# Designing a minibinder against a Streptomyces GerMN protein

The target is a GerMN domain-containing protein from Streptomyces. Its site consists mostly of loops and neighbouring helices, and the binder is a two-helix miniprotein of 65 residues.

Target sequence: MRRPTALALLLAAALTACGIDDTGPDPAGPAASGMPRAHDRSAPAVHVYFYSATGLERVSRLYRGPDARQRAIDELVRGPDAAERARGLISFVPATGAGPTLTVDAHGTADLYLPPTWTPGRTALRQLVCTAADGSRTTKVRLHPPADGPPTTERCTR

Starting binder: SLEEAYEKAKKQVPKDAEKMAEAYLKRYGDELTEEEFKILVDSGLDAVEIRFKIAKKAYEALKAQ

The two are predicted to dock like this:
Amino acid sequence: MRRPTALALLLAAALTACGIDDTGPDPAGPAASGMPRAHDRSAPAVHVYFYSATGLERVSRLYRGPDARQRAIDELVRGPDAAERARGLISFVPATGAGPTLTVDAHGTADLYLPPTWTPGRTALRQLVCTAADGSRTTKVRLHPPADGPPTTERCTR
Amino acid sequence: SLEEAYEKAKKQVPKDAEKMAEAYLKRYGDELTEEEFKILVDSGLDAVEIRFKIAKKAYEALKAQ
Repeated sequence: MRRPTALALLLAAALTACGIDDTGPDPAGPAASGMPRAHDRSAPAVHVYFYSATGLERVSRLYRGPDARQRAIDELVRGPDAAERARGLISFVPATGAGPTLTVDAHGTADLYLPPTWTPGRTALRQLVCTAADGSRTTKVRLHPPADGPPTTERCTR
Repeated sequence: SLEEAYEKAKKQVPKDAEKMAEAYLKRYGDELTEEEFKILVDSGLDAVEIRFKIAKKAYEALKAQ
């Protein structure tokens, strides 16, 4: 189909298919077609949390190397990629400078060390904690403040 | 015409970005710091511009035929 009408539909579909207006979860869109996930089960991934119109959403990033939990934090700081941003995914975590450092102890407790210049709000902290906990609502995340001070214990709330 | 549809879409980009930012502010705005507010605004602009770039690429491909 080489008619101008076909292109006009493609242009309109590209702009509207992203669901800019009043879009909550997109149950009628490509998200429903994501049900076939069998091929994704074997791919190693880390999980990062970004905001959508309906709240925190888990994003998977392919990664097969060491220190996967630190890699997830690094990917969070890097932010959503172009396809994720076009879907409306947003990060409130600053994408500048050195990022947080994460260590995980033998009991599964995560220690997250914020850079000295960070003063993240509640929304950014929720992303950090959920990413550090790999989405677990029961994993303890000890949040170490930028200045010397006692850590706070947090848990992922979505 | 194809050119008219393209020019209309191009002119709509700032308005669509503003609408997206307003929708997210309504949901998250009470929790945002000043720095996070700037990130939200920049993210809305970026999302709409990426969508437009996809459409522009398709337009240019058809013109090159």

The site includes target Y51 to G55, a stretch from target A82 to F92, and target G121 to R126. Nothing here is measured in a lab: every structure and every outcome is computed.

Each round applies one or more substitutions to the baseline, the best design so far, and only an improvement is carried forward. Residues belong to the binder unless marked as the target's.

## The middle of the binding face

Problem: E36 lies against target F92 and hydrogen-bonds to target T123, S43 rests on target I90, and A55 grazes target L11. Which way does predicted affinity move with E36Q, S43D and A55S?

Solution: Downward, so the baseline stays. The variant cannot be placed reliably on the target. A charged aspartate beside the hydrophobic target I90 may be costly, but any of the substitutions could be responsible.

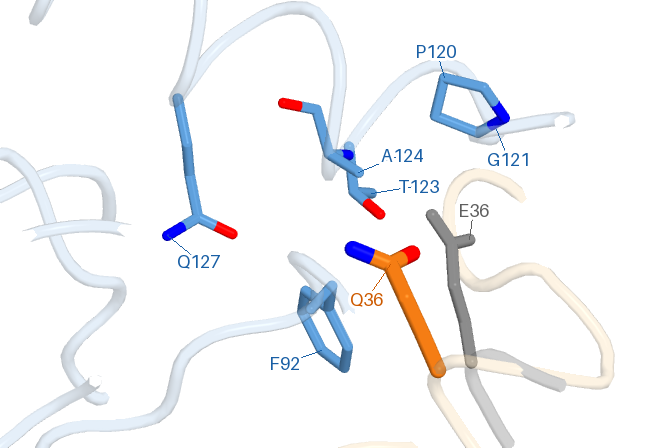
E36Q near target F92 and T123, with the old side chain gray, the new one orange and target residues blue. In every panel, a dashed line is a polar contact in that particular model; the text follows the consensus of the predictions, so the two can differ.

Problem: M20 rests against target G88, and Q65, at the chain's end, brushes target R2. Rate M20I with Q65M: is the pair predicted to help, hurt or be neutral?

Solution: It hurts in the prediction and is dropped. No dependable bound structure emerges. Branched isoleucine may fit less well than flexible methionine, though its effect cannot be separated from that of Q65M.

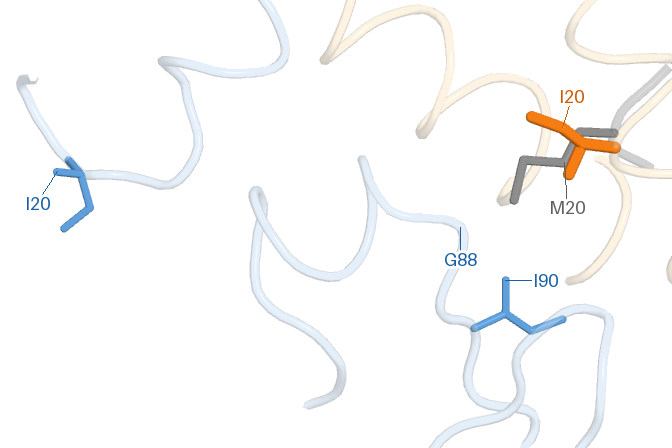
Binder M20I with target I20, G88 and I90.

Problem: On the second helix, I39 contacts target F92, L40 skims target I90 and F92, and D46 forms a salt bridge with target R85. Predict the consequence of I39M, L40Q and D46E for target engagement.

Solution: Probably no change, and the baseline stands. The binder shifts, but M39 still meets target F92, Q40 leans on target I90, and E46 keeps the salt bridge. Preserving the chemistry at 39 and 46 may explain the tolerance.

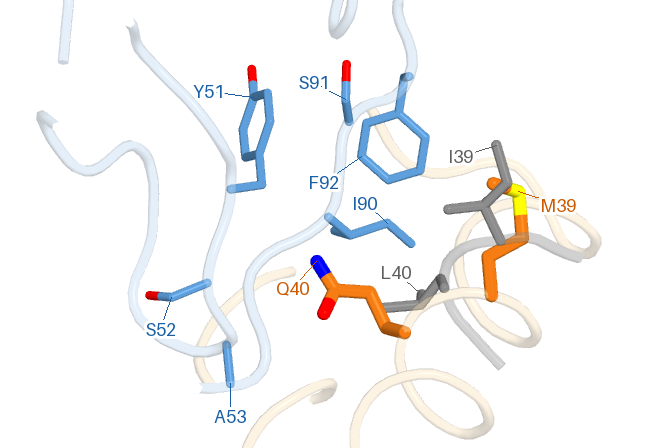
I39M and L40Q among target Y51, I90 and F92.

## The side facing the target's N-terminal stretch and A86

Problem: A55, on the second helix, only just reaches target L11. So if I introduce A55L, does predicted binding go down?

Solution: No, it is predicted to rise sharply, and A55L joins the baseline. L55 packs against target L11, suggesting that the larger hydrophobic side chain fills a gap. Changes elsewhere may contribute: Y24 trades a backbone hydrogen bond with target A53 for one with target Y51, and R51 leaves target C18.

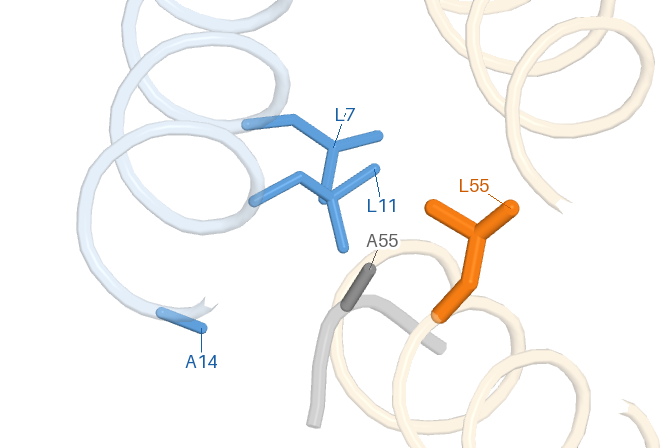
A55L beside target L7, L11 and A14.

Problem: Y6 has no stable target contact, E36 meets target F92 and T123, and A47 grazes target R85 and A86. In which direction do Y6L, E36F and A47I move predicted affinity?

Solution: Steeply downward, and none is kept. The binder's placement becomes uncertain. Phenylalanine cannot make the side-chain hydrogen bond to target T123, which is one possible cause among these substitutions.

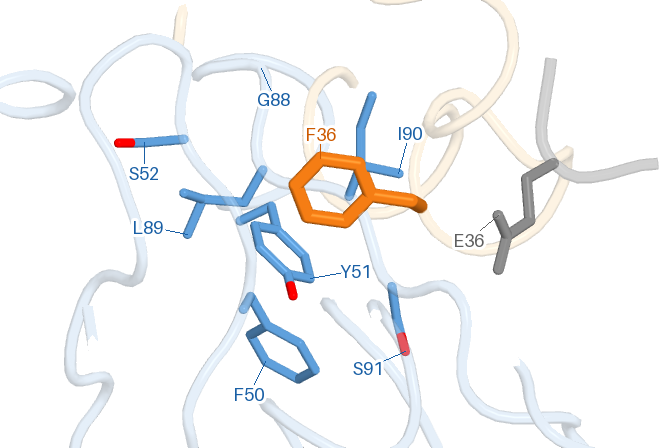
E36F laid onto the earlier design's pose, with target F50, Y51 and I90.

Problem: E18, on the first helix, has no lasting target contact, while I54, on the second, brushes target A86. Is E18K with I54Q expected to help, hurt or be neutral?

Solution: The pair helps in the prediction, and both enter the baseline. The binder shifts, K18 lightly touches target L10 and L11, Q54 still brushes target A86, and L55 loses its packing against target L11. These faint contacts do not explain the gain.

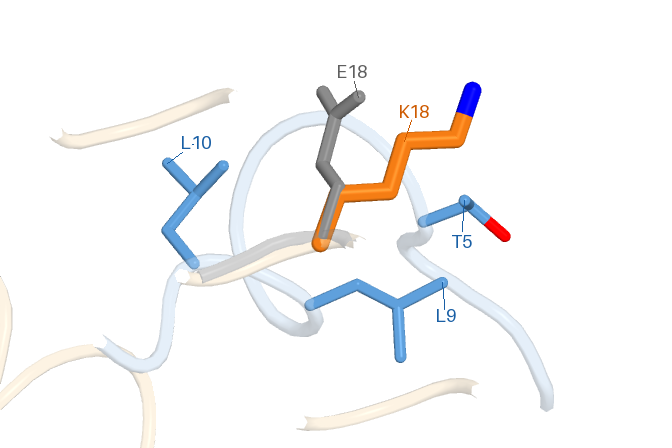
E18K near target T5, L9 and L10.

Problem: A47 makes only glancing contact with target R85 and A86. Predict what A47Y does to target engagement.

Solution: Probably nothing, so the baseline keeps alanine. In a shifted pose, Y47 lies against target A86 and G88, and M20 also meets target G88. There seems to be room for a ring, but the added contact brings no evident benefit.

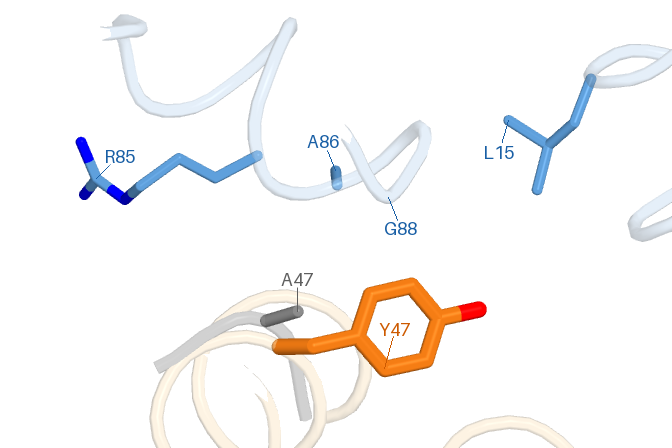
A47Y alongside target R85, A86 and G88.

## Around target F92 and R85

Problem: K8 makes no steady contact with the target, and L32, in the loop between the helices, sits on target F92. If I introduce K8E and L32F, does modelled binding go down?

Solution: Yes, modelled binding drops greatly, and both are discarded. F32 touches target F92 and T123, but the binder moves and R27 loses its packing against target T54. The bulkier ring may displace the binder, although the charge reversal at 8 could also matter.

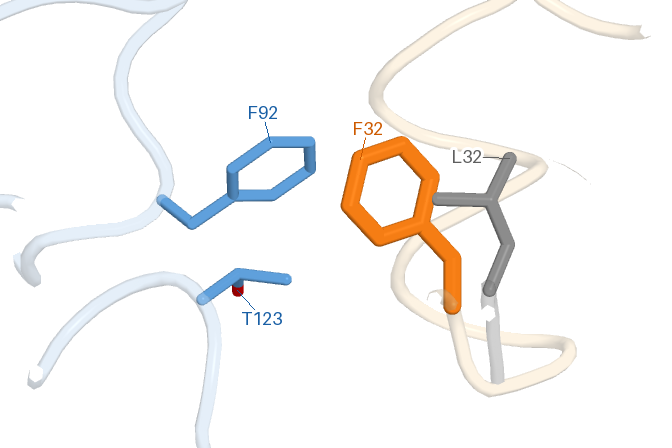
L32F with target F92 and T123.

Problem: D46 pairs its negative charge with target R85. Where does predicted affinity go with D46G?

Solution: Far downward, so D46 stays. G46 has no stable target contact, and the pose shifts, bringing R27 against target G55. Losing the partner for target R85 is a likely cause, and glycine's flexibility may also weaken the helix.

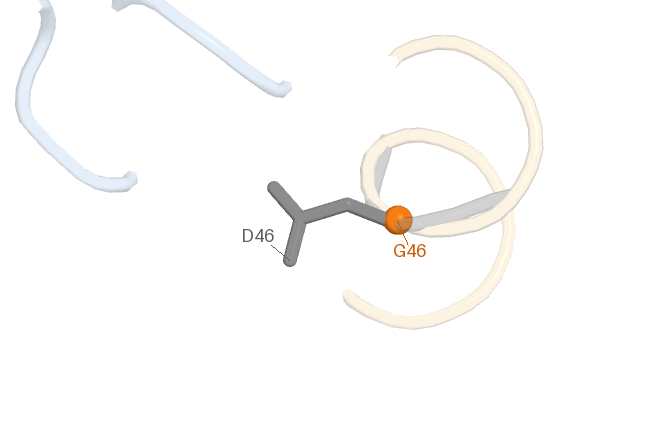
D46G, with no target residue close enough to be drawn.

Problem: S43 rests on target I90, and I50 nestles against target A82, R85 and A86. Predict the consequence of S43I and I50W for engagement.

Solution: Probably much weaker engagement, and the baseline is unchanged. No trustworthy pose is found. Both substitutions enlarge side chains already touching the target, so crowding at either position is plausible.

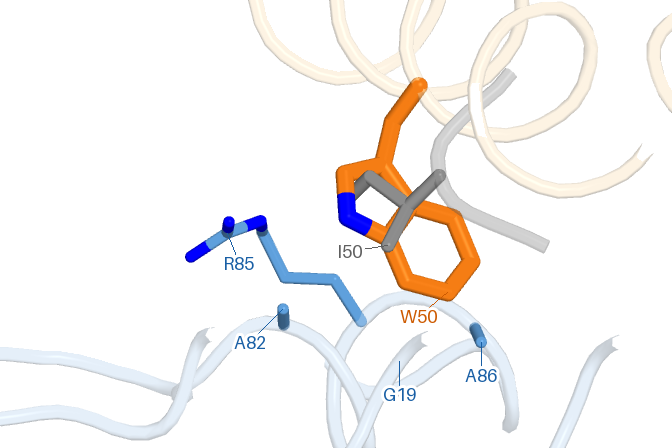
I50W near target A82, R85 and A86.

## The flanks of the interface

Problem: A17 touches target L11 and shares a backbone hydrogen bond with it. R27 lies along target T54 and hydrogen-bonds to its backbone, and F37 contacts target R3. If I introduce A17E, R27S and F37Y, is binding expected to fall?

Solution: Yes, a large fall is predicted, and all are set aside. The bound arrangement is uncertain. Serine may be too short to replace arginine at target T54, but this round does not isolate that effect.

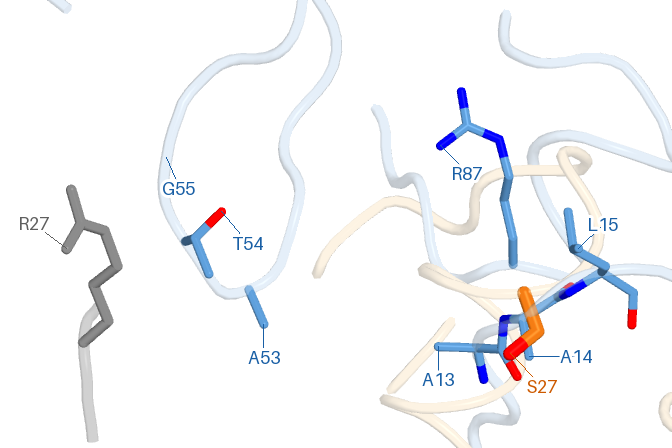
R27S laid onto the earlier design's pose, near target A53, T54 and G55.

Problem: A17 again starts with its packing and backbone hydrogen bond to target L11. Which way does A17M move predicted affinity?

Solution: Nowhere; it stays about level, and the baseline remains. As the binder shifts, M17 merely grazes target A86, while M20 gains contact with target R87 and G88. The contact with target L11 appears dispensable, or at least replaceable.

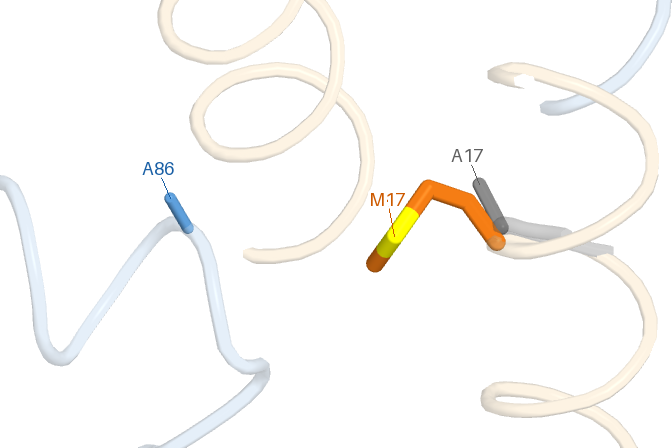
A17M beside target A86.

Problem: L45 has no regular partner on the target, and D46 forms the salt bridge to target R85. Rate the predicted effect of L45N with D46N: helpful, harmful or neutral?

Solution: Neutral, and neither is adopted. The pose shifts, N45 stays out of contact, and N46 hydrogen-bonds to target R85. Taken with the glutamate and glycine variants, this suggests that position 46 needs a polar partner for the arginine, though not necessarily a charged one.

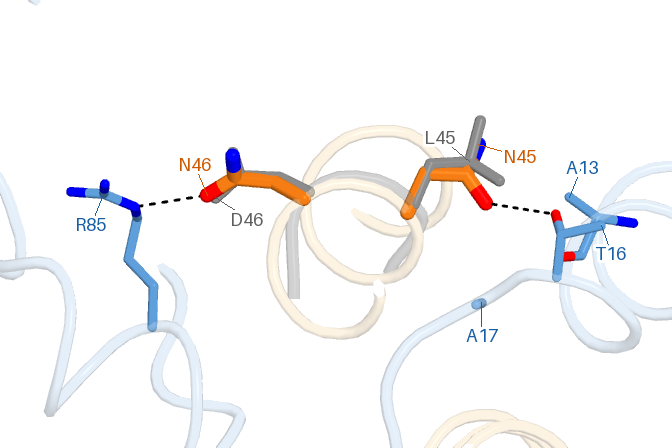
D46N and L45N with target A13, T16, A17 and R85.

## Between target Y51 and I90

Problem: Y24, on the first helix, contacts target Y51, S52, A53 and I90, and hydrogen-bonds to the backbone of target Y51 and G88. Predict how Y24W affects engagement.

Solution: Probably weaker engagement, so it is not kept. W24 retains the packing partners and adds target F92, but the hydrogen bonds disappear and the pose shifts. The larger ring may fit awkwardly, covering backbone groups without bonding to them.

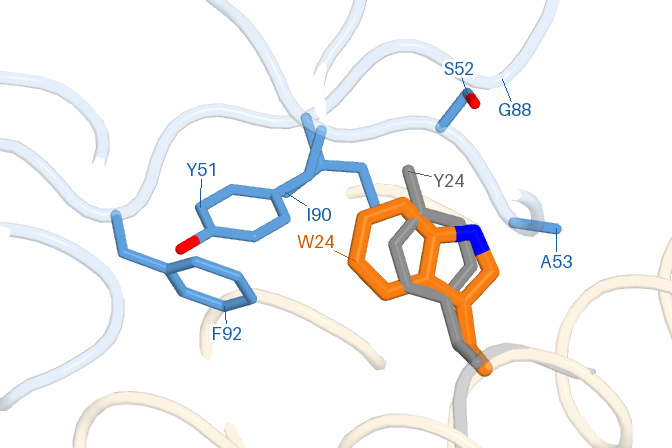
Y24W among target Y51, S52, A53, G88, I90 and F92.

Problem: Y24 has the same contacts as before, G44 skims target L10, and A47 skims target R85 and A86. So if I introduce Y24S, G44M and A47Y, does predicted binding go down?

Solution: No, predicted binding goes up, and all three join the baseline. S24 only brushes target S52 and A53, M44 settles on target I90, and Y47 on target A86. In the shifted pose, Y28 gains target F92 but loses its hydrogen bonds to target S52 and G55, and I50 leaves target A82.

A small residue at 24 may permit a repacking that tryptophan does not. A47Y was neutral alone, so the gain presumably needs at least one of the other substitutions.

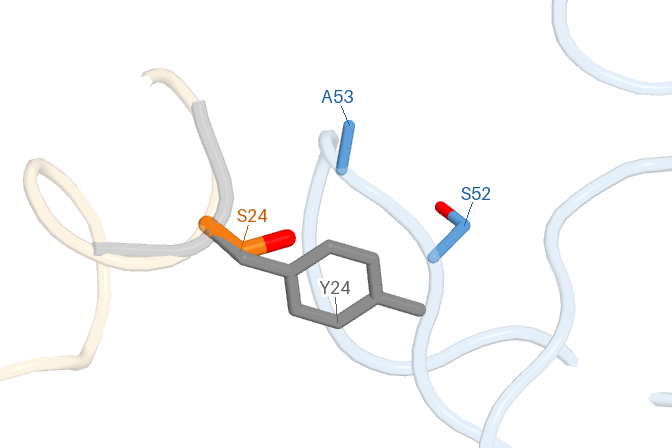
Y24S next to target S52 and A53.

## The rim and the turn between the helices

Problem: In this baseline, F37 has no consistent contact with the target. In which direction does F37M send predicted affinity?

Solution: Neither; it stays about the same, and F37 is retained. M37 is also out of contact, which may explain the tolerance. The pose shifts, and Y28 regains its hydrogen bond to the backbone of target S52.

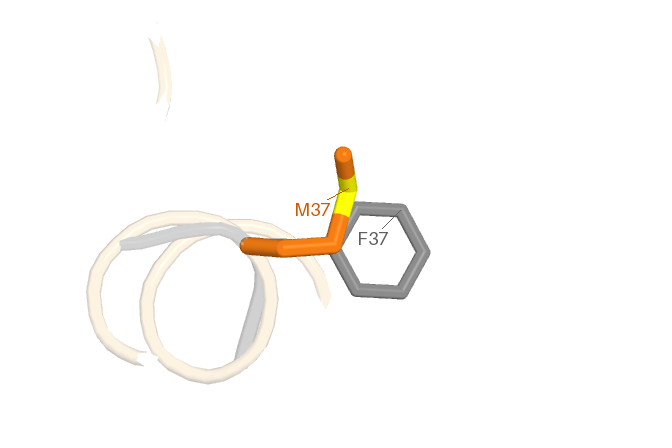
F37M, with no target residue near enough to appear.

Problem: P14 and D16, in the first helix, lack stable target contacts, and Q54 just reaches target A86. Are P14M, D16T and Q54D together predicted to help, hurt or be neutral?

Solution: They hurt badly in the prediction and are dropped. The binder takes a different pose, with none of the new residues in steady contact. The contacts offer little explanation, though replacing a proline or adding a helix-weakening aspartate could alter the binder's own shape.

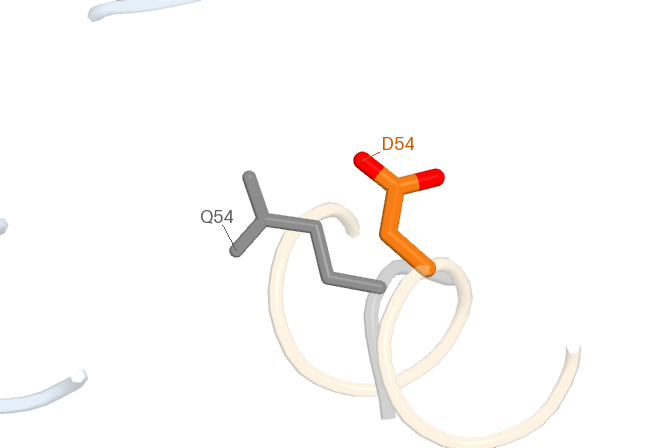
Q54D, with no target residue within drawing distance.

Problem: K18 now has no steady target contact, E31 forms salt bridges with target R122 and R126, and E36 touches target F92 while hydrogen-bonding to target T123. Predict the consequence of K18Q, E31S and E36N for engagement.

Solution: Probably far weaker engagement, so the baseline stands. The variant has no reliable position on the target. Removing both acidic side chains near the target's arginines is a plausible cause, though no substitution can be blamed individually.

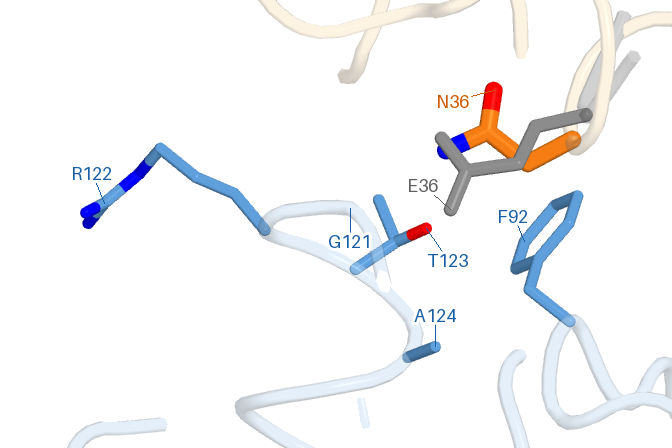
E36N laid onto the earlier design's pose, near target F92, R122 and T123.

## The whole interface

The best design carries E18K, Y24S, G44M, A47Y, I54Q and A55L. It is predicted to bind far better than the starting binder, and its interface is modelled with confidence.

Final binder: SLEEAYEKAKKQVPKDAKKMAEASLKRYGDELTEEEFKILVDSMLDYVEIRFKQLKKAYEALKAQ

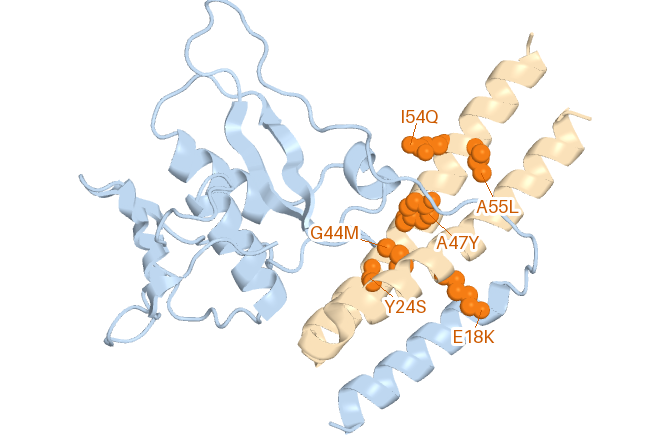
The final complex, with the target pale blue, the binder pale orange and side chains that differ from the start as orange spheres.

The predictions favor a binder that covers the target's hydrophobic patches with mostly nonpolar or aromatic side chains: Y28, L32 and I39 around target F92, M44 with the small S43 at target I90, Y47 and I50 at target A86, and M20 at target A53 and G88. Leucine at 55 gives the only large gain from a single substitution, although its packing against target L11 does not persist.

Around this core, they favor polar partners. The clearest case is position 46, where aspartate, glutamate or asparagine can engage target R85. R27 bonds to the backbone of target T54, E31 pairs with target R122 and R126, and E36 bonds to target T123. All three look worth keeping, though they are only ever replaced alongside other residues. E34 adds an untested salt bridge to target R3.

The predictions argue against glycine at 46 and tryptophan at 24. More tentatively, they disfavor extra bulk at 32, 43 or 50, a negative charge at 43, and the loss of glutamate at 31 or 36.